User: The target is the bacterial toxin HicA: MPSVAKILAQMRANPSNIRYEDLAKVCEHNFGPPRTSGGSHAVFKTPWPGDPRVNIQNDHGKAKPYQVRQVLAAIEKKEAAQ

The starting nanobody, numbered sequentially like the target, is: EVQLLESGGGEVQPGGSLRLSCAASGFTFSSYDMSWYRQAPGKQREWVSDIFKGGVKIYAESVKGRFTISRDNAKNTLYLQMSSLRAEDTAVYYCAKINMGNLSSDDDADSWGQGTLVTVKP

Structure prediction before any mutation:
């Protein structure tokens, strides 16, 4: 499995074609274990109310590109508050 | 019915600027994340920028620092301020309403405008 830093670089370069497993690893590193997890999706807690939310979906092993972008936005917001 | 109408395209010289607008109707604009996409001739549609309903903005690496997305919820209007334009920015630019409630959809967006052409002369 690639490192979180390497996955983040891949996400920033091209949010398409990101593996669901890799996106889930990034989410867990940044936001902790998912609040809700099914076979096809996971929901992560954020430290703020409302948007952006962190919900990810397994699409035949791939992450949905919009959700990759949403995760990037959430990470950027978290980092800006530090 | 959801309607998205882009405007503001045109011809510019390299290094020039344009401001695109997208007038939205038929939905509660402030409740949705919105995006700009573009499509150059012979290429696949390419994501440009998102603005989330909470105000957070993100950009494709190719436009970061040159383009600014914004929205005016009172006017139901999405904007893209483009500066330092390059020949590779030549494309039809599309406004998109993001499909926030249908996680099983193959498309990120559920509605698109007809597009506005931006041509950056070589």
């Amino acid at each position: 499995m690639p490192s979180v830093a390497k996955i983040l670089a891949q996400m920033r370069a091209n949010p398409s074609n990101i593996r669901y497993e890799d996106l889930a690893k990034v989410c867990e590193h940044n936001f902790g274990p998912p609040r809700t997890s099914g076979g096809s999706h996971a929901v992560f807690k954020t430290p703020w109310p409302g948007d952006p939310r962190v919900n990810i979906q397994n699409d035949h092993g791939k992450a949905k590109p919009y959700q990759v972008r949403q995760v990037l936005a959430a990470i950027e917001k978290k980092e800006a508050a530090q | 019915e959801v309607q998205l109408l882009e405007s503001g395209g045109g011809e510019v010289q390299p290094g020039g600027s344009l401001r695109l607008s997208c007038a939205a109707s038929g939905f509660t604009f402030s409740s949705y994340d919105m995006s700009w996409y573009r499509q150059a001739p012979g290429k696949q549609r390419e994501w440009v920028s998102d603005i989330f309903k909470g105000g957070v903005k993100i950009y494709a690496e190719s436009v970061k620092g040159r383009f600014t997305i914004s929205r005016d919820n009172a006017k139901n209007t999405l904007y893209l301020q483009m500066s330092s334009l390059r020949a590779e920015d030549t494309a039809v630019y599309y406004c998109a309403k993001i499909n926030m409630g249908n996680l099983s959809s193959d498309d990120d967006a559920d509605s698109w405008g007809q597009g506005t052409l931006v041509t950056v002369k070589p």

All structures and outcomes here are computed predictions about the interface, not measurements. What does L103P + D108Y do?

Expert: Predicted affinity is higher, and this design becomes the current lead. Both mutations sit in the binder's CDR3. Leu103 rests against target Gln57 and makes a backbone hydrogen bond with it, whereas Pro103 only grazes target Lys64. Asp108 forms a salt bridge with target Arg69 and a hydrogen bond to the backbone of target Tyr66. Tyr108 gives these up and lies against target Lys64 and Tyr66.

Binder Met100 and Asp106 also gain contact with target Tyr66 and Pro65, respectively, while binder Ser105 loses its backbone hydrogen bond to Lys64. The added packing may outweigh the lost polar bonds, though neither mutation can be credited alone.

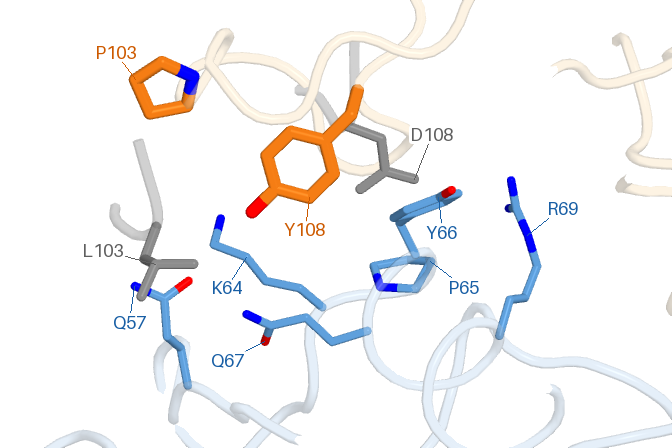
D108Y and L103P near target Gln57, Lys64, Tyr66 and Arg69, with old side chains gray, new ones orange and target residues blue. Dashes in these pictures mark polar contacts in a single prediction; the text follows the consensus of the predictions, so the two can differ.

User: What about K53Y + I98R on that lead?

Expert: Predicted affinity is far lower. In the current lead, Lys53 in CDR2 pairs with target Asp51, and Ile98 in CDR3 sits against target Tyr66. The variant has no reliably predicted binding mode, so its contacts are unknown. Removing a salt bridge could hurt, as could putting a charge where a hydrophobic side chain packs.

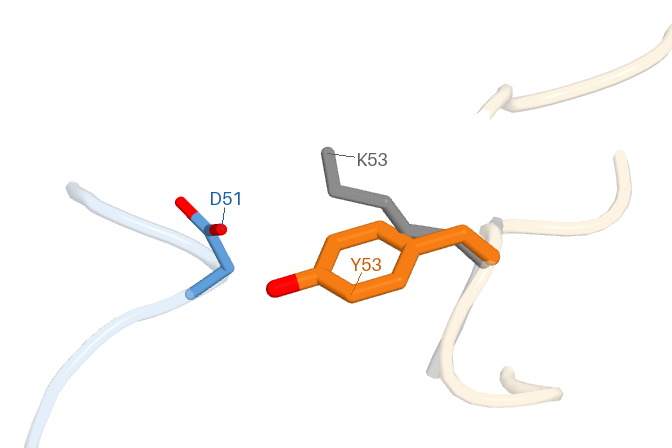
K53Y beside target Asp51, with the variant laid onto the earlier design's pose.

User: And K53P + I98Q, at the same positions?

Expert: This pair is predicted to be very harmful too, and the binder cannot be placed with confidence. Proline has no charge to offer target Asp51 and restricts the CDR2 backbone, while glutamine is a more polar neighbor for target Tyr66. The two designs suggest that binder Lys53, Ile98 or both matter to the current lead.

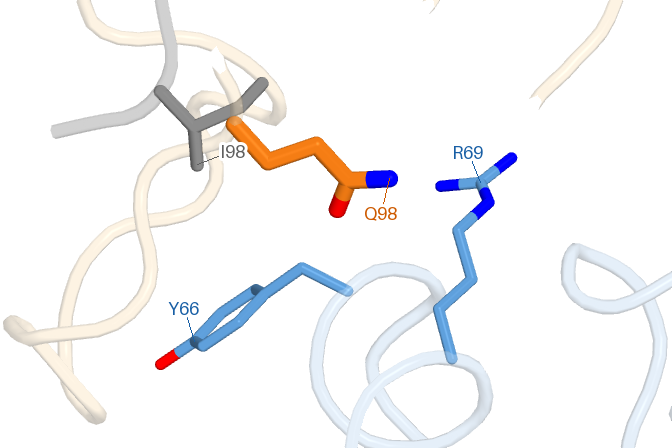
I98Q with target Tyr66 and Arg69.

User: How does D50T + M100P fare?

Expert: It has much lower predicted affinity. Asp50 in CDR2 forms a salt bridge with target Arg69, which neutral threonine cannot reproduce. Binder Met100 leans on target Tyr66, and proline would shorten that reach and might bend CDR3. With no dependable structure for the variant, both explanations are inferences.

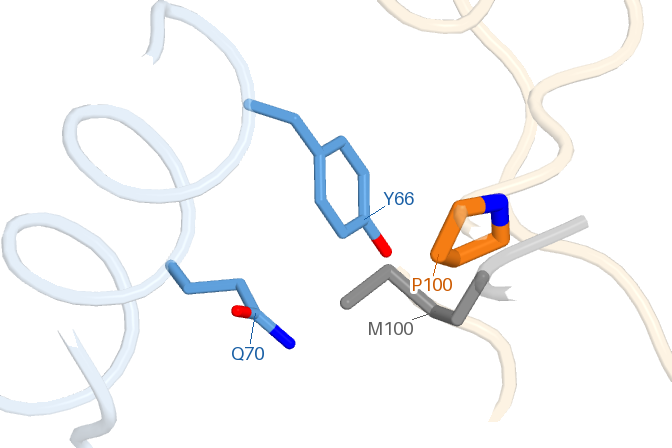
M100P with target Tyr66 and Gln70.

User: What happens with D50T + V56F + Y108D?

Expert: The combination is predicted to be strongly harmful, and its binding geometry is uncertain. It removes the binder's Asp50 charge from beside target Arg69 and puts a bulky ring where Val56 in CDR2 meets target Ala73. It also returns binder position 108 to aspartate, removing the ring that lies on target Lys64 and Tyr66. The separate costs cannot be told apart.

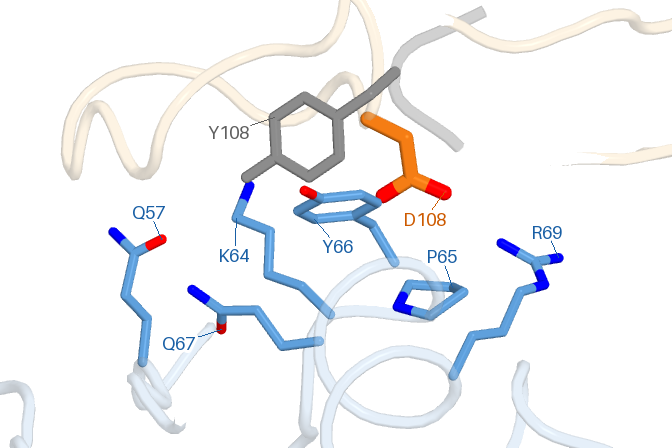
Y108D among target Lys64, Tyr66 and Arg69.

User: What is the effect of D33S + F52M?

Expert: Predicted affinity is lower. Asp33 in CDR1 hydrogen-bonds to target Tyr66, and Phe52 in CDR2 spans target Tyr66, Gln70 and Ala73. No trustworthy arrangement emerges for the variant. Serine may be too short to keep the bond, and flexible methionine may cover this helical surface less well than a flat ring.

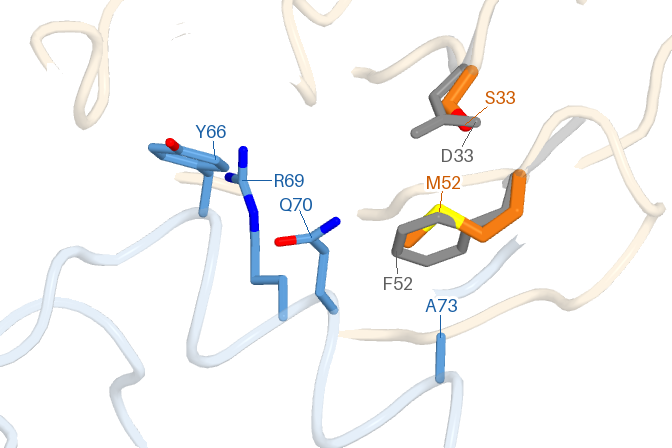
F52M and D33S with target Tyr66, Arg69, Gln70 and Ala73.

User: How about Y59W + M100Y + Y108G?

Expert: Predicted affinity is far higher, and all three mutations pass into the current lead. Where binder Met100 contacts target Tyr66, Tyr100 covers both Tyr66 and Gln70. Gly108 surrenders the packing on target Lys64 and Tyr66, keeping only a faint touch on the latter. In CDR2, Tyr59 has no consistent partner, and Trp59 just brushes target Arg12 and Glu76.

The surrounding interface shifts as well. Framework Glu61 now meets target Arg12, binder Pro103 settles on Tyr66, and binder Asp107 gains a backbone hydrogen bond with target Arg69. Meanwhile, Tyr66 loses its hydrogen bond with binder Asp33 and its packing with binder Phe52 and Ile98. A ring at 100 and extra room at 108 may let CDR3 fit around Tyr66 differently, but no mutation is isolated here.

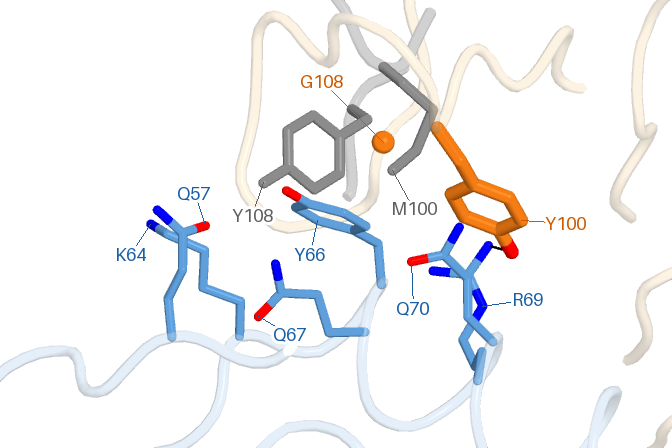
M100Y and Y108G with target Lys64, Tyr66, Arg69 and Gln70.

User: From there, what does Y100Q + P103M + S105V do?

Expert: These CDR3 mutations are predicted to be very harmful together. Gln100 stays on target Tyr66 but lacks the tyrosine's contact with target Gln70. Met103 lies against target Gln67, whereas proline lies against Tyr66. Ser105 only skims Tyr66, and Val105 finds no lasting partner. The rigid tyrosine and proline rings probably fit this patch better than flexible chains do.

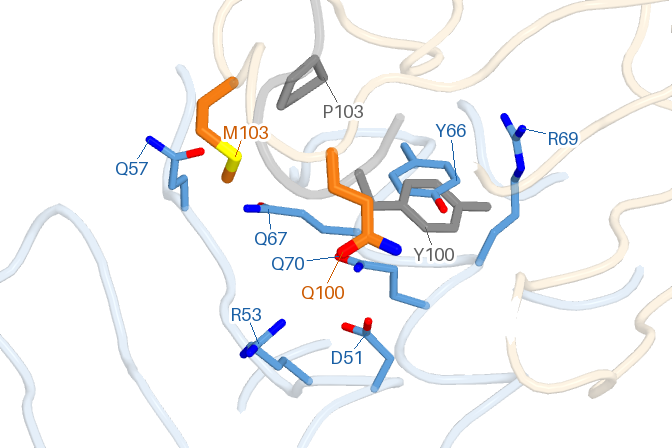
Y100Q and P103M with target Tyr66, Gln67 and Gln70.

User: And V56I + I58V?

Expert: That design has lower predicted affinity. In CDR2, Ile56 keeps valine's contacts with target Ala73 and Lys77 and adds target Pro52. Shortening binder Ile58 to valine preserves contact with target Leu72 and Ala73 but loses Arg69. Binder Pro103 also comes away from target Tyr66. The new contact apparently fails to make up for these losses.

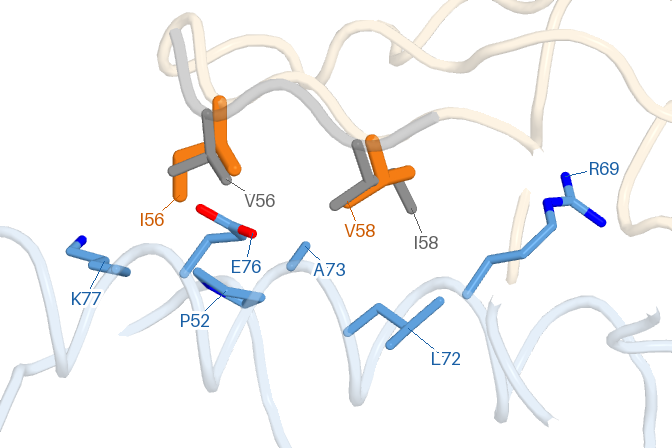
I58V and V56I with target Pro52, Arg69, Leu72, Ala73 and Lys77.

User: What comes of S105T + D107E?

Expert: The pair is predicted to be harmless, with about the same modelled affinity, so the current lead stays. Binder Thr105 skims target Tyr66 just as serine does, and Glu107 retains Asp107's backbone hydrogen bond with target Arg69. A marginal contact and a main-chain bond plausibly tolerate such similar side chains.

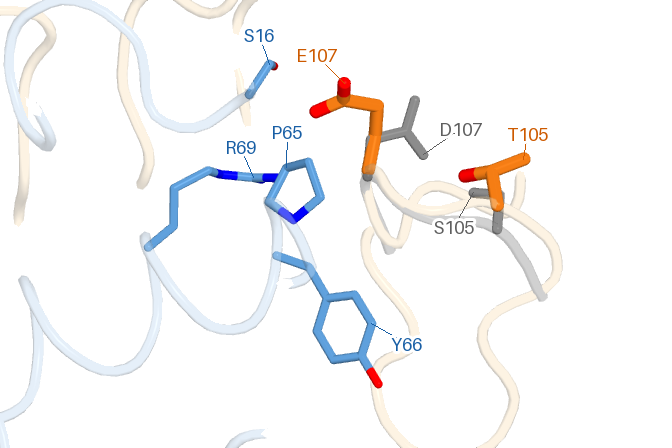
D107E and S105T with target Ser16, Pro65, Tyr66 and Arg69.

User: What about D50T + P103G?

Expert: Predicted affinity is much lower. The salt bridge between binder Asp50 and target Arg69 disappears, and Thr50 hardly reaches the arginine. Binder Gly103 holds no stable contact, whereas proline rests on target Tyr66. The design thus loses both a charge pair and a packing contact, and glycine may also loosen CDR3.

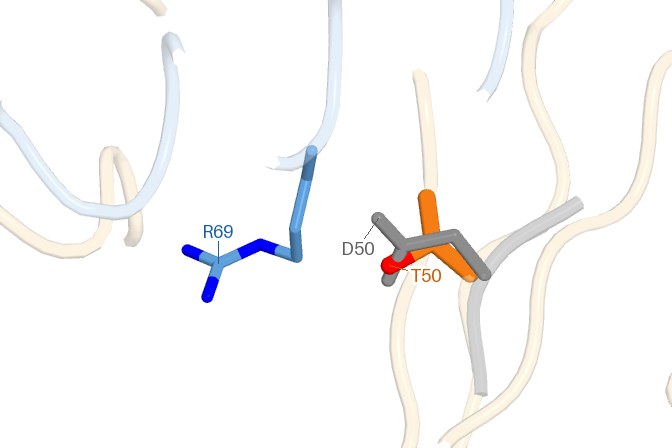
D50T beside target Arg69.

User: How does D50T + W59Y + Y100P compare with the current lead?

Expert: It is predicted to be severely harmful, with no convincing placement on the target. Binder Trp59 touches target Arg12 and Glu76 only lightly, so its replacement seems the least likely cause. Losing Asp50's attraction to target Arg69, or Tyr100's coverage of target Tyr66 and Gln70, is a more plausible explanation.

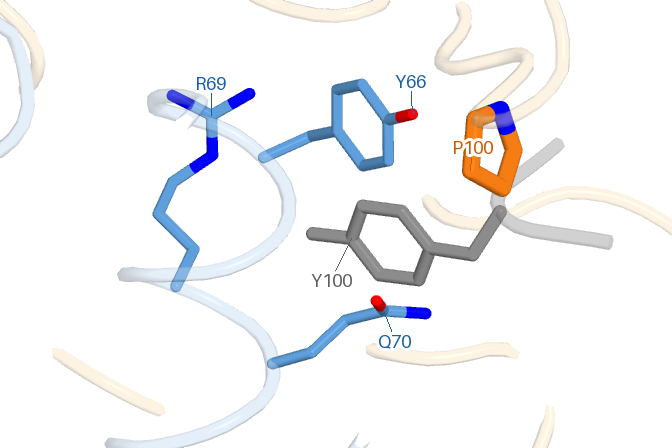
Y100P with target Tyr66, Arg69 and Gln70.

User: And D50T + P103L + G108D?

Expert: Here too, predicted affinity is far lower, and the new contacts cannot be assigned. Besides removing the salt bridge to target Arg69, this design restores the starting residues at binder positions 103 and 108. Leucine replaces the proline lying on target Tyr66, and aspartate adds bulk and charge where glycine scarcely meets that residue. Although Asp108 pairs with Arg69 in the starting design, it does not rescue this combination.

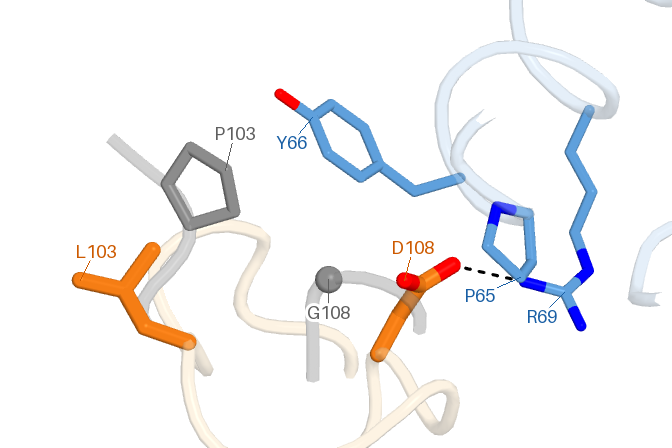
G108D and P103L with target Pro65, Tyr66 and Arg69.

User: What does I58W + D106I do?

Expert: The two are predicted to be highly harmful, leaving the bound arrangement unclear. Binder Ile58 fits against target Arg69, Leu72 and Ala73, where tryptophan may be too large. In CDR3, Asp106 forms a salt bridge with target Lys64, packs against target Pro65 and shares a main-chain hydrogen bond with target Tyr66. Isoleucine would relieve possible repulsion from nearby target Asp59, but it would also forfeit the salt bridge.

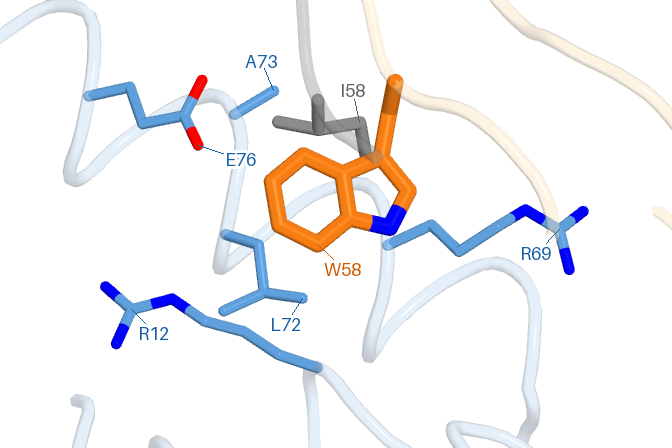
I58W with target Arg69, Leu72, Ala73 and Glu76.

User: What is the outcome for D50T + P103Y?

Expert: Its predicted affinity is far lower than the current lead's. Threonine again removes the binder's charged partner for target Arg69. Tyrosine could in principle stack on target Tyr66, where binder Pro103 sits, but it lacks proline's hold on the backbone. The modelled complex is too uncertain to show what it does.

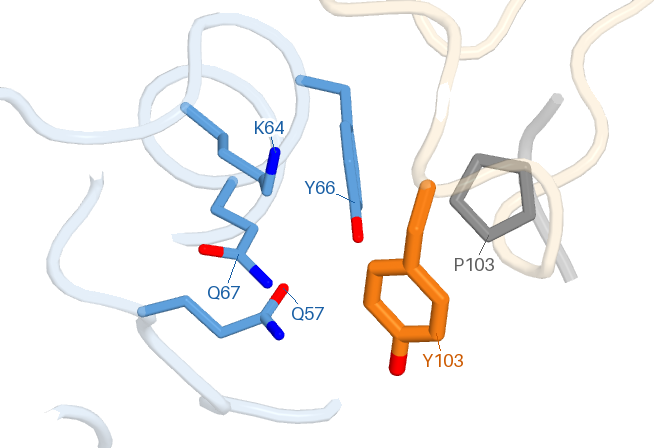
P103Y near target Gln57, Lys64, Tyr66 and Gln67, with the variant laid onto the earlier design's pose.

User: And D50T + P103T?

Expert: This is also predicted to be very harmful, with no well-defined complex. The threonines replace the binder's salt bridge partner for target Arg69 and the proline ring on target Tyr66. Such different residues at binder position 103 all fare badly alongside D50T that the missing charge looks like a common cause, although D50T never appears alone.

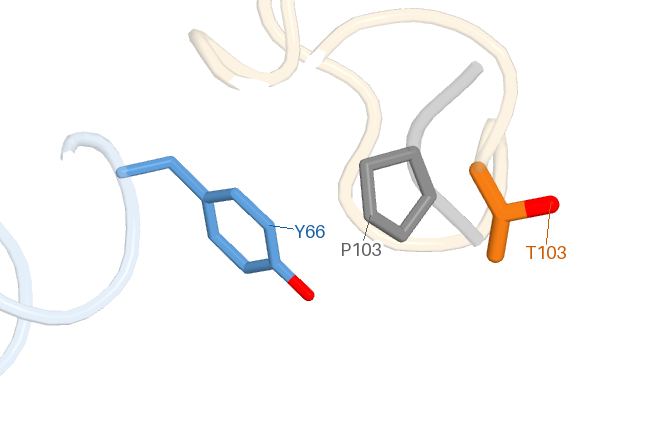
P103T beside target Tyr66, with the variant laid onto the earlier design's pose.

User: What happens with W59Y + G101E?

Expert: The pair is predicted to be helpful, and this design becomes the current lead. Binder position 59 returns to tyrosine, keeping a faint contact with target Arg12 and dropping the one with target Glu76, which binder Val56 now packs against. In CDR3, Gly101 has no regular partner, while Glu101 lies near target Asp51, a like charge that should be unfavorable. The extra packing may contribute, but the contacts do not clearly explain the gain.

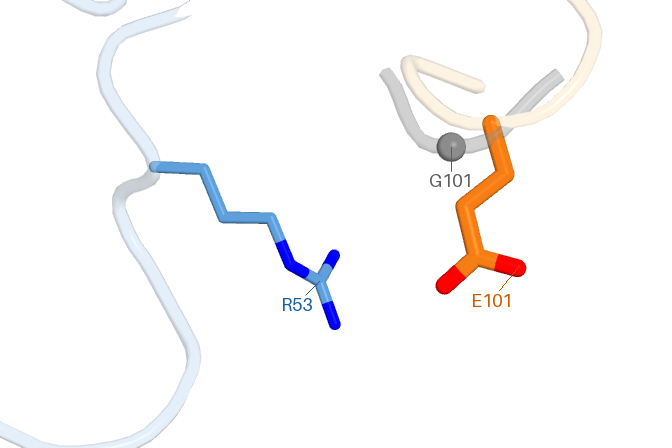
G101E with target Arg53.

User: Which design is best overall?

Expert: The one that W59Y + G101E produces: EVQLLESGGGEVQPGGSLRLSCAASGFTFSSYDMSWYRQAPGKQREWVSDIFKGGVKIYAESVKGRFTISRDNAKNTLYLQMSSLRAEDTAVYYCAKINYENPSSDDGADSWGQGTLVTVKP

It differs from the start by M100Y + G101E + L103P + D108G, all in CDR3. Its predicted affinity is far higher than the starting nanobody's, and its interface is modelled with confidence.

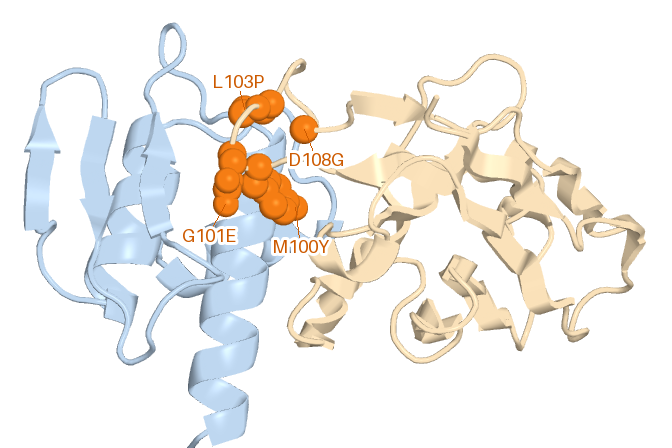
The final complex, with HicA pale blue, the nanobody pale orange and the side chains that differ from the start as orange spheres.

User: What does HicA want from a binder?

Expert: The predictions favor a binder that surrounds target Arg69 and Tyr66. Arg69 takes a salt bridge from binder Asp50, hydrogen bonds from Ser35 and Tyr37, a backbone hydrogen bond from Asp107, and packing from Trp47 and Ile58. Around Tyr66, the favored CDR3 combines an aromatic ring at 100, proline at 103 and glycine at 108.

The target's helical surface around Ala73 suits the binder's hydrophobic Phe52, Val56 and Ile58. Complementary charges complete the interface, with binder Lys53 facing target Asp51 and binder Asp106 facing target Lys64. Binder positions 105 and 107 tolerate conservative mutations.

The predictions disfavor designs that remove those salt bridges, most consistently Asp50's, or that put proline or glutamine at binder position 100, replace Pro103, or shrink or enlarge Ile58. Because every design changes several residues, these preferences are firmer for the combinations than for any single position.